# Tuning an antibody Fv against a VOC domain-containing protein

The target is a VOC domain-containing protein. The site of interest spans two helical stretches, together with nearby loops and a little of one strand.

Target sequence: MLSSAPVFSSYSVNSLNEAKTFYQQVLGLSVTESPEPMGVLQLQLTGGHNIIIYPKKNHVPATFTVLNFKVKDVEATVDALAAKGVVFEHYTGEIQTDAKGIMRGNGPVIAWFKDPAGNILSVIQE

The binder is an antibody Fv, made of heavy chain (HC) and light chain (LC) variable domains.

Starting sequences: VH: QVQLQESGPGLVKPSETLSLTCTVSGFSVIGRNLHWVRQAPGKGLEWLGVIKYDGKTDYNTPFTSRLTISVDTSKNQFSLKLSSVTAADTAVYYCARYQFLSLDHWGQGTLVTVSS VL: EIVLTQSPDFQSVTPKEKVTITCRASQSVEFYLHWYQQKPDQSPKLLIKHADALNSGIPSRFSGSGSGTDFTLTINSLEAEDAATYYCQQSYALPFTFGQGTKLEIK

Structure prediction before any mutation:
């Protein structure tokens, strides 16, 4: 029953317009805006994955990563996004990141950033 | 809550070095692209340069030999030094934050007059 | 460097009229074109980012359009508080450059 059902994931933002600009122009993703009565963004991602982003006045960002991008070169991706004004997260302690916000060591190379609504995203080494 | 504020001497003598500091609050200078822009009295806006997320700098061509932009992460500040100033460097100086492809927040500006 | 040329340099307008300001780039900047408002004795304020995206907190009477080399800022139903100088700015390439400015006055 559910094992054959089509699926999508979703998360909220506090401004659909700011989210559209970020995902489409800053991240370079294919974004479709659905019309009234409730406007949402549909992210058309590689592999047919479907993400619905919806507006919520009382949006509170999750404390965990909501979307991970597998990339061939994390540092090159971090440099390209940071040049567009994306700010990568810096951690100390058990999760330690370098000056660019890249975690290297035990596990895959990964870096985290936030969308304008504070949702946590990542780029992770293939 | 996001604020940038320029500070430094309002009067600088010709041939000396203009030195300004931008103090920020509501965000960290770490991992950011931080810009300086100026505006001569009655004139338009002129981009001076940037200190980038990786610590590297890029300066507008007329300023490459005279301009130094630096960041102090412990004070959450970044700074501008412009050497060998002349009357042509009299302007209001702005610091600005670059986020998501635009200069989204600016300081209030500080007038620097170059005069004997 | 990329030169941005605004038109007009100055315009005196009546409240509630529609105002159009243009910005032409010397080469394509794609959609990396932004509009700022500067009132007397104030710092620039971001109005429109990425050619057509209204910045948060900006009234809906402001809109932007264009891509490549030709861009337009439109103010529908001008209000007295809109008297200011308007600048376009490109972030396609360093050095960042600004248009020469368009001063709007209210009759």
């Amino acid at each position: 029953m559910l094992s054959s059902a089509p699926v999508f994931s979703s998360y909220s933002v506090n401004s659909l317009n700011e989210a559209k600009t970020f995902y489409q122009q800053v991240l370079g993703l294919s974004v479709t805006e659905s019309p009234e009565p409730m406007g949402v963004l549909q992210l058309q991602l590689t592999g047919g994955h479907n993400i619905i982003i919806y507006p919520k006045k009382n949006h509170v960002p999750a404390t965990f990563t909501v979307l991970n991008f597998k990339v061939k070169d994390v540092e090159a991706t971090v440099d390209a996004l940071a040049a567009k004004g994306v700010v990568f997260e810096h951690y100390t302690g058990e999760i330690q990141t370098d000056a660019k916000g890249i975690m290297r060591g035990n596990g895959p190379v990964i870096a985290w950033f936030k969308d304008p609504a504070g949702n946590i995203l990542s780029v992770i080494q293939e | 809550q996001v604020q940038l504020q320029e500070s430094g001497p309002g009067l600088v003598k010709p041939s000396e070095t203009l030195s300004l500091t931008c103090t920020v609050s509501g965000f960290s200078v770490i991992g950011r692209n931080l810009h300086w822009v100026r505006q001569a009295p009655g004139k338009g806006l002129e981009w001076l340069g940037v200190i980038k997320y990786d610590g590297k700098t890029d300066y507008n061509t007329p300023f490459t030999s005279r301009l130094t932009i630096s960041v102090d992460t412990s004070k959450n500040q970044f700074s501008l030094k412009l050497s060998s100033v002349t009357a042509a460097d009299t302007a209001v100086y702005y610091c600005a934050r670059y986020q998501f492809l635009s200069l989204d927040h600016w300081g209030q500006g500080t007038l620097v007059t170059v005069s004997s | 460097e990329i030169v941005l040329t605004q038109s007009p340099d100055f315009q005196s307008v009546t409240p509630k009229e529609k105002v159009t300001i243009t910005c032409r780039a010397s080469q394509s900047v794609e959609f990396y074109l932004h509009w700022y408002q500067q009132k007397p004795d104030q710092s620039p304020k971001l109005l429109i980012k990425h050619a057509d995206a209204l910045n948060s907190g900006i009234p809906s009477r402001f809109s932007g359009s264009g891509s490549g080399t030709d861009f337009t800022l439109t103010i529908n139903s001008l209000e007295a508080e809109d008297a200011a100088t308007y600048y376009c700015q490109q972030s396609y390439a360093l050095p960042f450059t600004f248009g020469q400015g368009t001063k709007l006055e209210i009759k």

Antibody residues carry an HC or LC prefix, and all others belong to the target. Numbering runs sequentially along each chain and follows no antibody scheme. All structures and binding outcomes here are computed predictions, not laboratory measurements.

Each step mutates the best design so far, called the reference, and is compared with it. The first reference is the starting Fv, which cannot be placed on the target with confidence.

## HC Tyr98Phe

What does removing a hydroxyl from CDR-H3 do? Predicted binding is stronger, and the mutation is carried forward. The Fv now has a defined pose, with HC Phe98 resting against target Lys84 and Gly85 at the end of a helix. A plain ring may fit where a hydroxyl would be costly to bury, though the uncertain starting pose prevents a direct comparison.

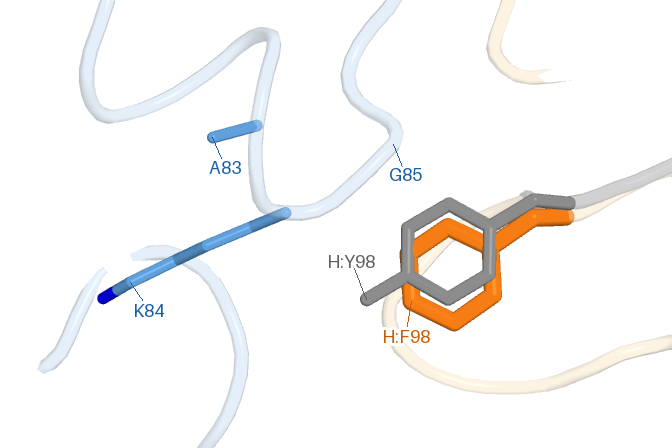
HC Tyr98Phe beside target Ala83, Lys84 and Gly85, with the old side chain gray, the new one orange and target residues blue. Dashes in these pictures mark polar contacts in a single prediction; only those that persist from model to model count as bonds in the text.

## HC Leu101Pro

Can proline replace leucine further along CDR-H3? The swap is predicted to be severely damaging and is dropped. HC Leu101 lies against target Val26 and Lys84, and its backbone hydrogen-bonds to that of Lys84. With proline, no reliable pose emerges. Proline has no amide hydrogen and restricts loop shape, so it plausibly disturbs backbone pairing as well as packing.

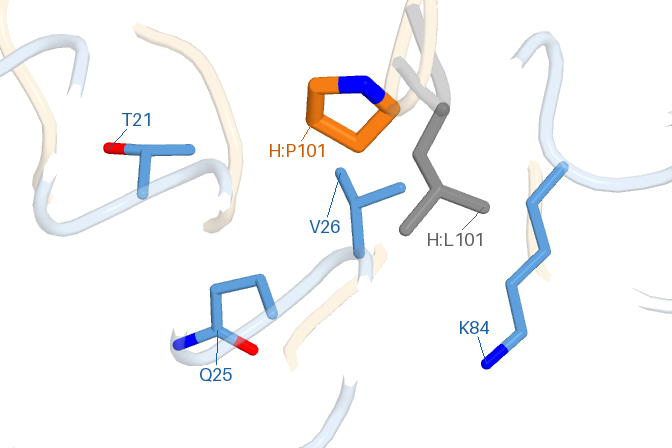
HC Leu101Pro, laid onto the earlier design's pose, near target Thr21, Gln25, Val26 and Lys84.

## HC Asn33Phe

How does an aromatic ring fare at this CDR-H1 position? Predicted binding is far weaker, so asparagine stays. HC Asn33 hydrogen-bonds to the backbone of target Ala82, whereas the variant cannot be confidently positioned. Carbonyls at a helix end often need a donor, and phenylalanine offers only bulk, which may explain the loss.

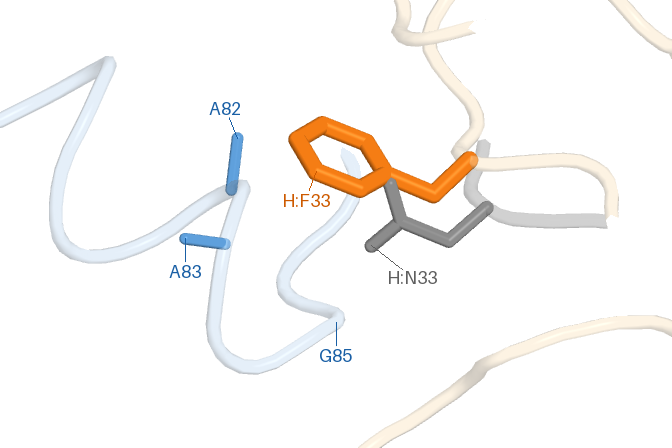
HC Asn33Phe with target Ala82, Ala83 and Gly85.

## LC Tyr32Val

What happens when a CDR-L1 tyrosine shrinks to valine? Predicted binding is much stronger, and this variant becomes the reference. Neither side chain keeps a steady contact with the target, so the contacts do not explain the gain. An indirect effect on how neighboring loops settle is one possibility.

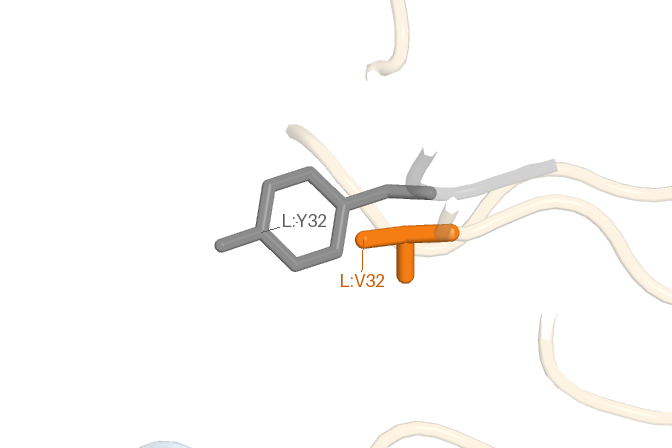
LC Tyr32Val, with no target residue close enough to be drawn.

## LC Phe31Gly

Does removing the neighboring side chain matter? The mutation is predicted to be tolerated, with no clear gain, and the reference stands. LC Phe31 leans on target Gln25, which glycine only grazes. That packing against a polar side chain appears to contribute little.

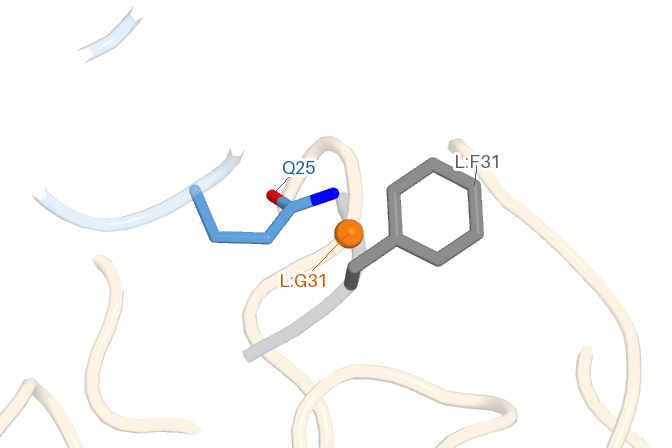
LC Phe31Gly next to target Gln25.

## HC Tyr53His

Can histidine stand in for tyrosine in CDR-H2? Predicted binding is about the same, and tyrosine is retained. HC Tyr53 hydrogen-bonds to the side chain and backbone of target Asp79 while packing against Asp79, Ala82 and Ala83. Histidine gives up the backbone bond and the Ala83 contact but keeps the rest, suggesting that a ring able to bond to Asp79 is enough.

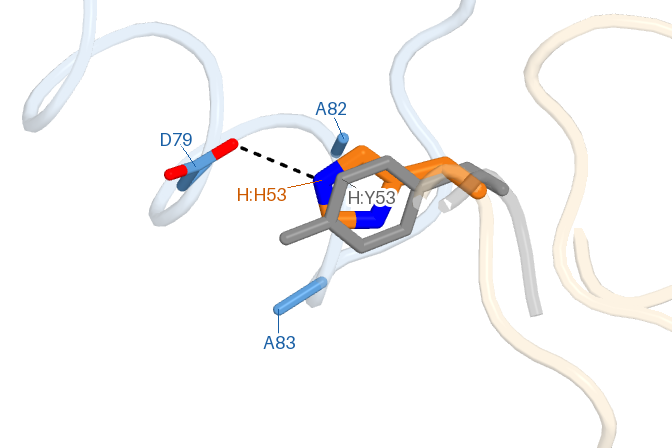
HC Tyr53His alongside target Asp79, Ala82 and Ala83.

## HC Gly31Asn/LC Ala53Tyr

What comes of enlarging a small residue on each chain? Together, the mutations are predicted to be highly damaging, and neither is kept. In CDR-H1, HC Gly31 skims target Val86 and Val87, while asparagine packs against His90 and hydrogen-bonds to it and to the backbone of target Ala99. In CDR-L2, LC Ala53 sits against target Thr21, while tyrosine meets Lys20 instead.

The added hydrogen bonds give no hint of the loss. Either larger residue might strain the fit, and this step cannot separate them.

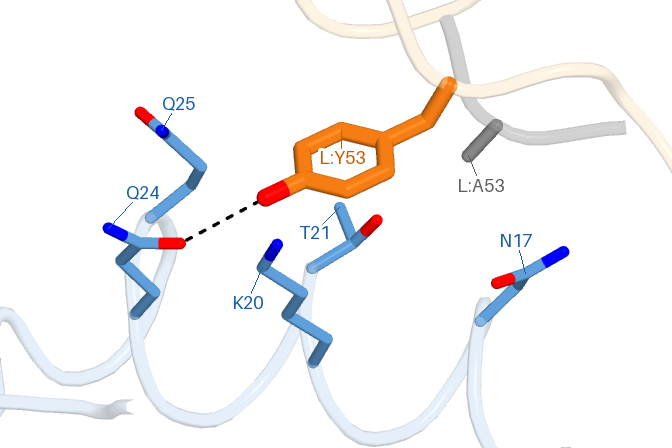
LC Ala53Tyr among target Asn17, Lys20, Thr21, Gln24 and Gln25.

## HC Leu101Trp

Is there room for tryptophan in place of the CDR-H3 leucine? Predicted binding becomes much weaker, and leucine remains. The close fit of HC Leu101 against target Val26 and Lys84, backbone bond included, gives way to an uncertain pose. Tryptophan can still donate a backbone hydrogen bond, so size is the likelier problem. Taken with proline, this suggests a position sensitive to shape.

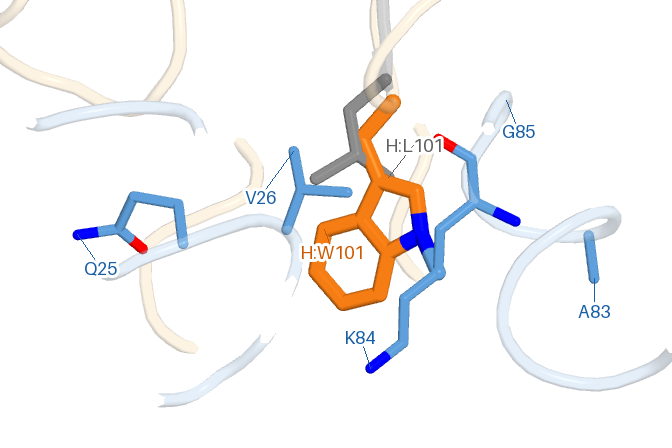
HC Leu101Trp near target Gln25, Val26, Ala83, Lys84 and Gly85.

## HC Gln99Lys/LC Ala93Ser

How does a positive charge in CDR-H3 combine with a hydroxyl in CDR-L3? The pair weakens predicted binding and is set aside. HC Gln99 lightly brushes target Lys84, Gly85 and Val87, and lysine loses the touch on Val87. Neither LC Ala93 nor its replacement contacts the target consistently. Repulsion from target Lys84 is conceivable, but the cost cannot be assigned to either mutation.

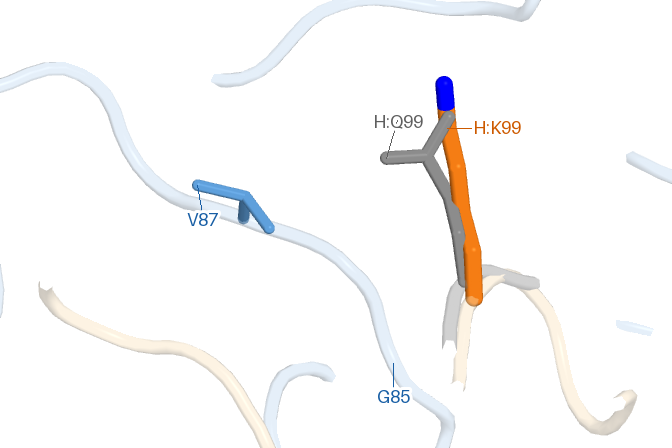
HC Gln99Lys with target Gly85 and Val87.

## LC Phe31Val

What about valine for the CDR-L1 phenylalanine? Predicted binding hardly moves, so the reference is unchanged. Valine rests on target Gln25, as the ring does. With glycine also tolerated, this position seems fairly indifferent to side-chain size.

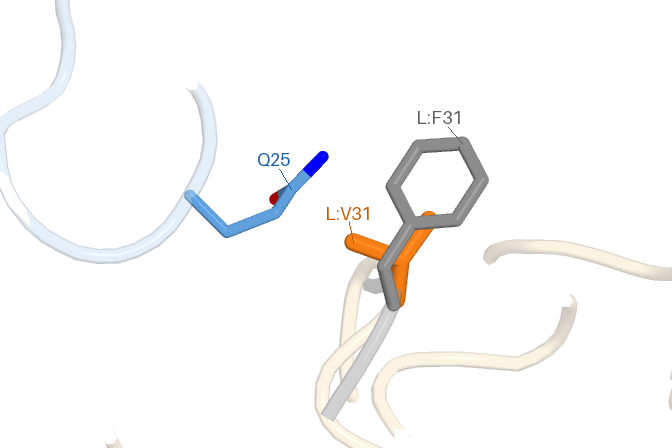
LC Phe31Val beside target Gln25.

## HC Phe100Ala

What is the effect of trimming this CDR-H3 ring to a methyl group? It is predicted to be damaging, and phenylalanine stays. HC Phe100 nestles against target Phe22, Val86 and Pro116, and its backbone hydrogen-bonds to those of Lys84 and Gly85. Alanine preserves the backbone pairing but loses the packing, and elsewhere HC Tyr53 loses its bond to the target Asp79 side chain. The ring probably both covers a hydrophobic patch and steadies the wider interface.

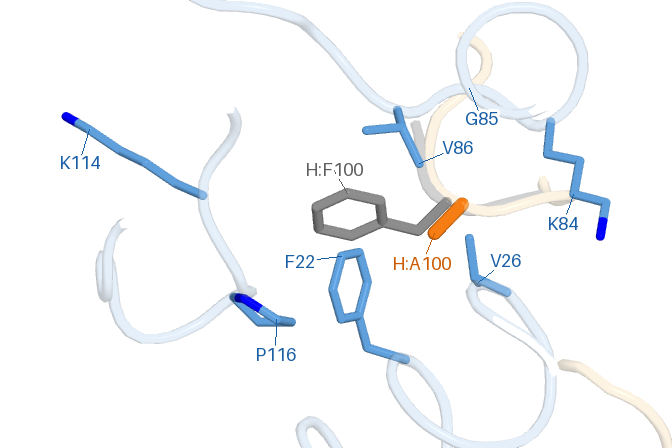
HC Phe100Ala amid target residues including Phe22, Lys84, Gly85, Val86 and Pro116.

## LC Ser56Thr

Does an extra methyl group in CDR-L2 register? Predicted binding is essentially unchanged, and the mutation is not adopted. Serine and threonine each make only glancing contact with target Glu18, as might be expected at the rim of an interface.

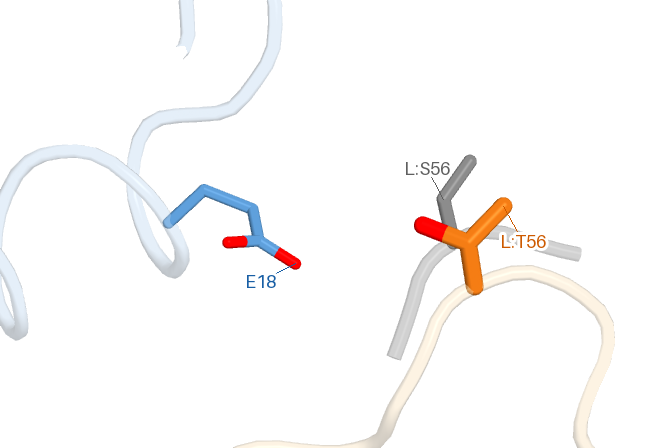
LC Ser56Thr near target Glu18.

## HC Ser102Val

What if a CDR-H3 serine becomes valine? This is predicted to be advantageous, and it joins the reference. Neither residue has a lasting contact with the target, leaving the gain without a direct explanation. Valine's branched side chain may help hold the loop in a shape that presents HC Phe100 and HC Leu101.

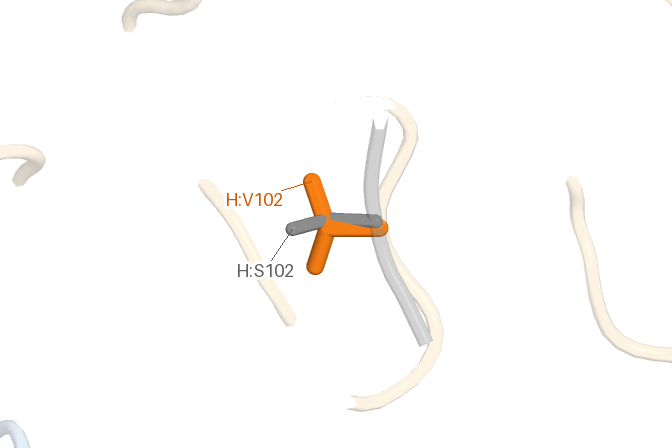
HC Ser102Val, with no target residue near enough to show.

## LC Ala53Leu

How does leucine compare with alanine in CDR-L2? The two are about level in predicted binding, so the reference keeps alanine. In this reference, LC Ala53 only just reaches target Asn17 and Thr21. Leucine packs against Asn17 and Glu18, but closer contact with these polar residues apparently adds little by itself.

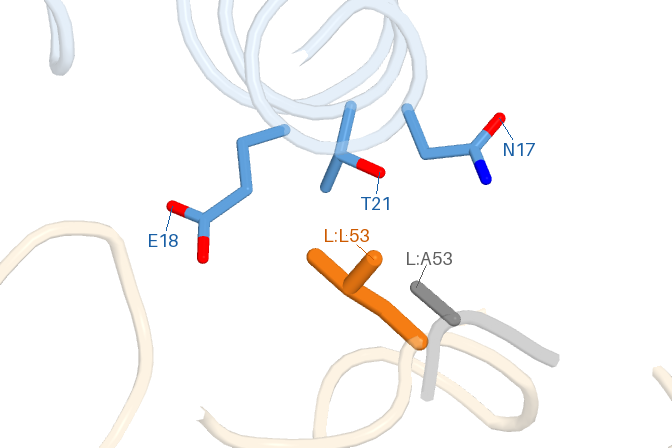
LC Ala53Leu with target Asn17, Glu18 and Thr21.

## LC Phe31Gly/Ala53Leu

What do these two light chain mutations do together? Predicted binding is stronger, and both are carried forward. LC Gly31 again retains only a faint touch on target Gln25, while LC Leu53 turns alanine's light contacts into packing against Asn17, Glu18 and, this time, Thr21.

Each mutation is neutral alone, although the glycine was tested on an earlier reference. Removing the ring may let the light chain settle so that leucine lies more fully along the helix, but the credit belongs to the pair.

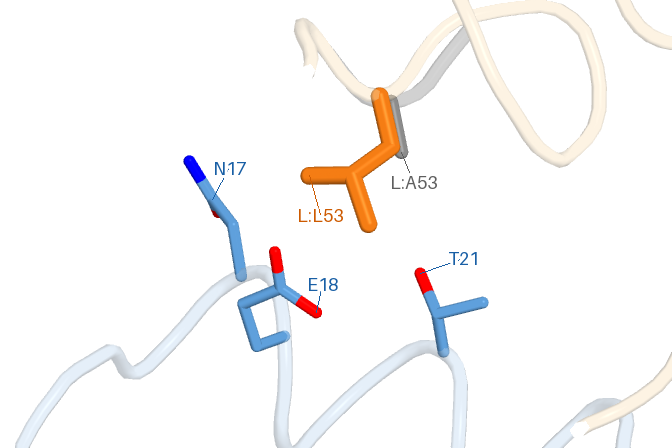
LC Ala53Leu in the paired variant, beside target Asn17, Glu18 and Thr21.

## HC Tyr53His

Does the CDR-H2 histidine behave differently in the updated reference? It is again predicted to be tolerated without benefit, and tyrosine stays. As before, histidine bonds to target Asp79 and packs against Asp79 and Ala82, while the Ala83 contact and the bond to the Asp79 backbone disappear. The repeat supports the idea that those extras are dispensable.

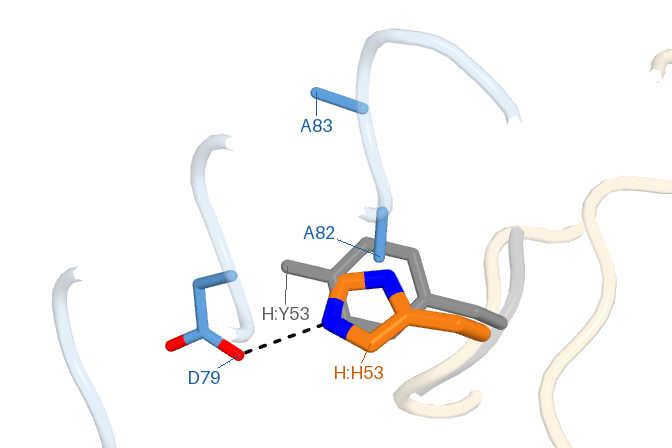
HC Tyr53His next to target Asp79, Ala82 and Ala83.

## HC Phe100His

Can a smaller, more polar ring replace this CDR-H3 phenylalanine? Predicted binding holds roughly steady, and the reference is kept. Histidine loses phenylalanine's contacts with target Val26 and Pro116, but still lies against Phe22 and Val86 and pairs with the backbone of Lys84 and Gly85. Given the weaker prediction for alanine, covering Phe22 and Val86 seems to matter more than being strictly hydrophobic.

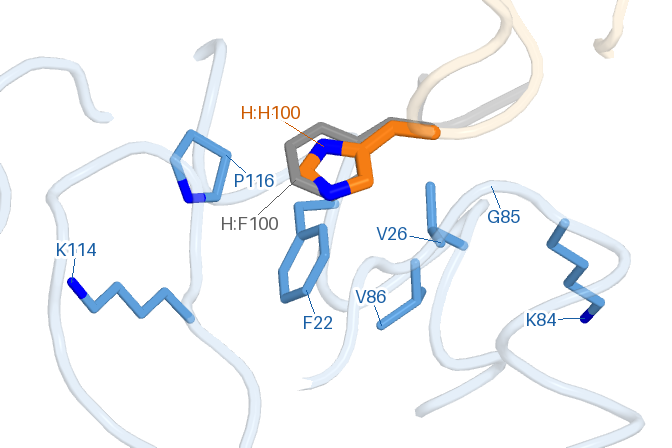
HC Phe100His amid target residues including Phe22, Val26, Val86 and Pro116.

## HC Tyr98Phe/Ser102Val with LC Phe31Gly/Tyr32Val/Ala53Leu

The highest-ranked design of the series combines these five mutations. Its predicted binding is far stronger than that of the starting Fv, and its interface is modelled with confidence.

Final sequences: VH: QVQLQESGPGLVKPSETLSLTCTVSGFSVIGRNLHWVRQAPGKGLEWLGVIKYDGKTDYNTPFTSRLTISVDTSKNQFSLKLSSVTAADTAVYYCARFQFLVLDHWGQGTLVTVSS VL: EIVLTQSPDFQSVTPKEKVTITCRASQSVEGVLHWYQQKPDQSPKLLIKHADLLNSGIPSRFSGSGSGTDFTLTINSLEAEDAATYYCQQSYALPFTFGQGTKLEIK

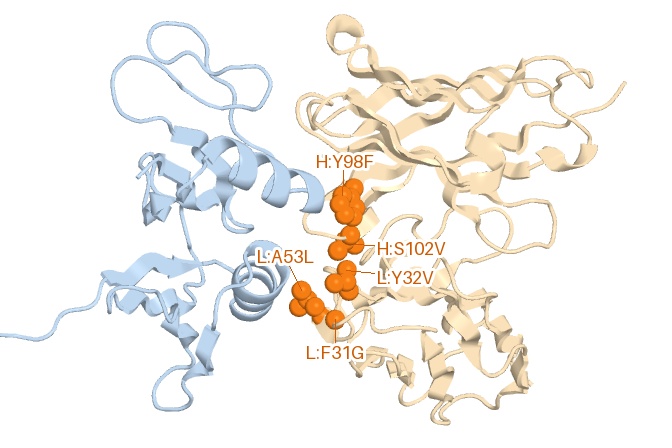
The whole final complex, with the target pale blue, the binder pale orange and side chains that differ from the start as orange spheres.

## What this target wants from a binder

The predictions favor an interface centered on CDR-H3, whose backbone pairs with target Lys84 and Gly85. Around that pairing, they prefer phenylalanine to tyrosine at HC 98, a ring such as phenylalanine or histidine at HC 100 to cover Phe22 and Val86, and leucine at HC 101 against Val26 and Lys84.

Polar contacts flank this core. HC Asn33 bonds to the backbone of target Ala82, and either tyrosine or histidine at HC 53 bonds to Asp79. The final model also has HC Arg32 against Val87, LC His50 against Thr21 and a salt bridge from framework LC Lys49 to Glu18, though no step tests these.

On the light chain, the predictions favor leucine at LC 53 when paired with glycine at LC 31. They also favor valine at LC 32 and HC 102, where there is no steady target contact.

They disfavor proline or tryptophan at HC 101, phenylalanine at HC 33 and alanine at HC 100, along with the pairs HC Gly31Asn/LC Ala53Tyr and HC Gln99Lys/LC Ala93Ser. Overall, they reward preserving the fit around target Lys84 and Gly85 while adjusting the surrounding positions that may support it.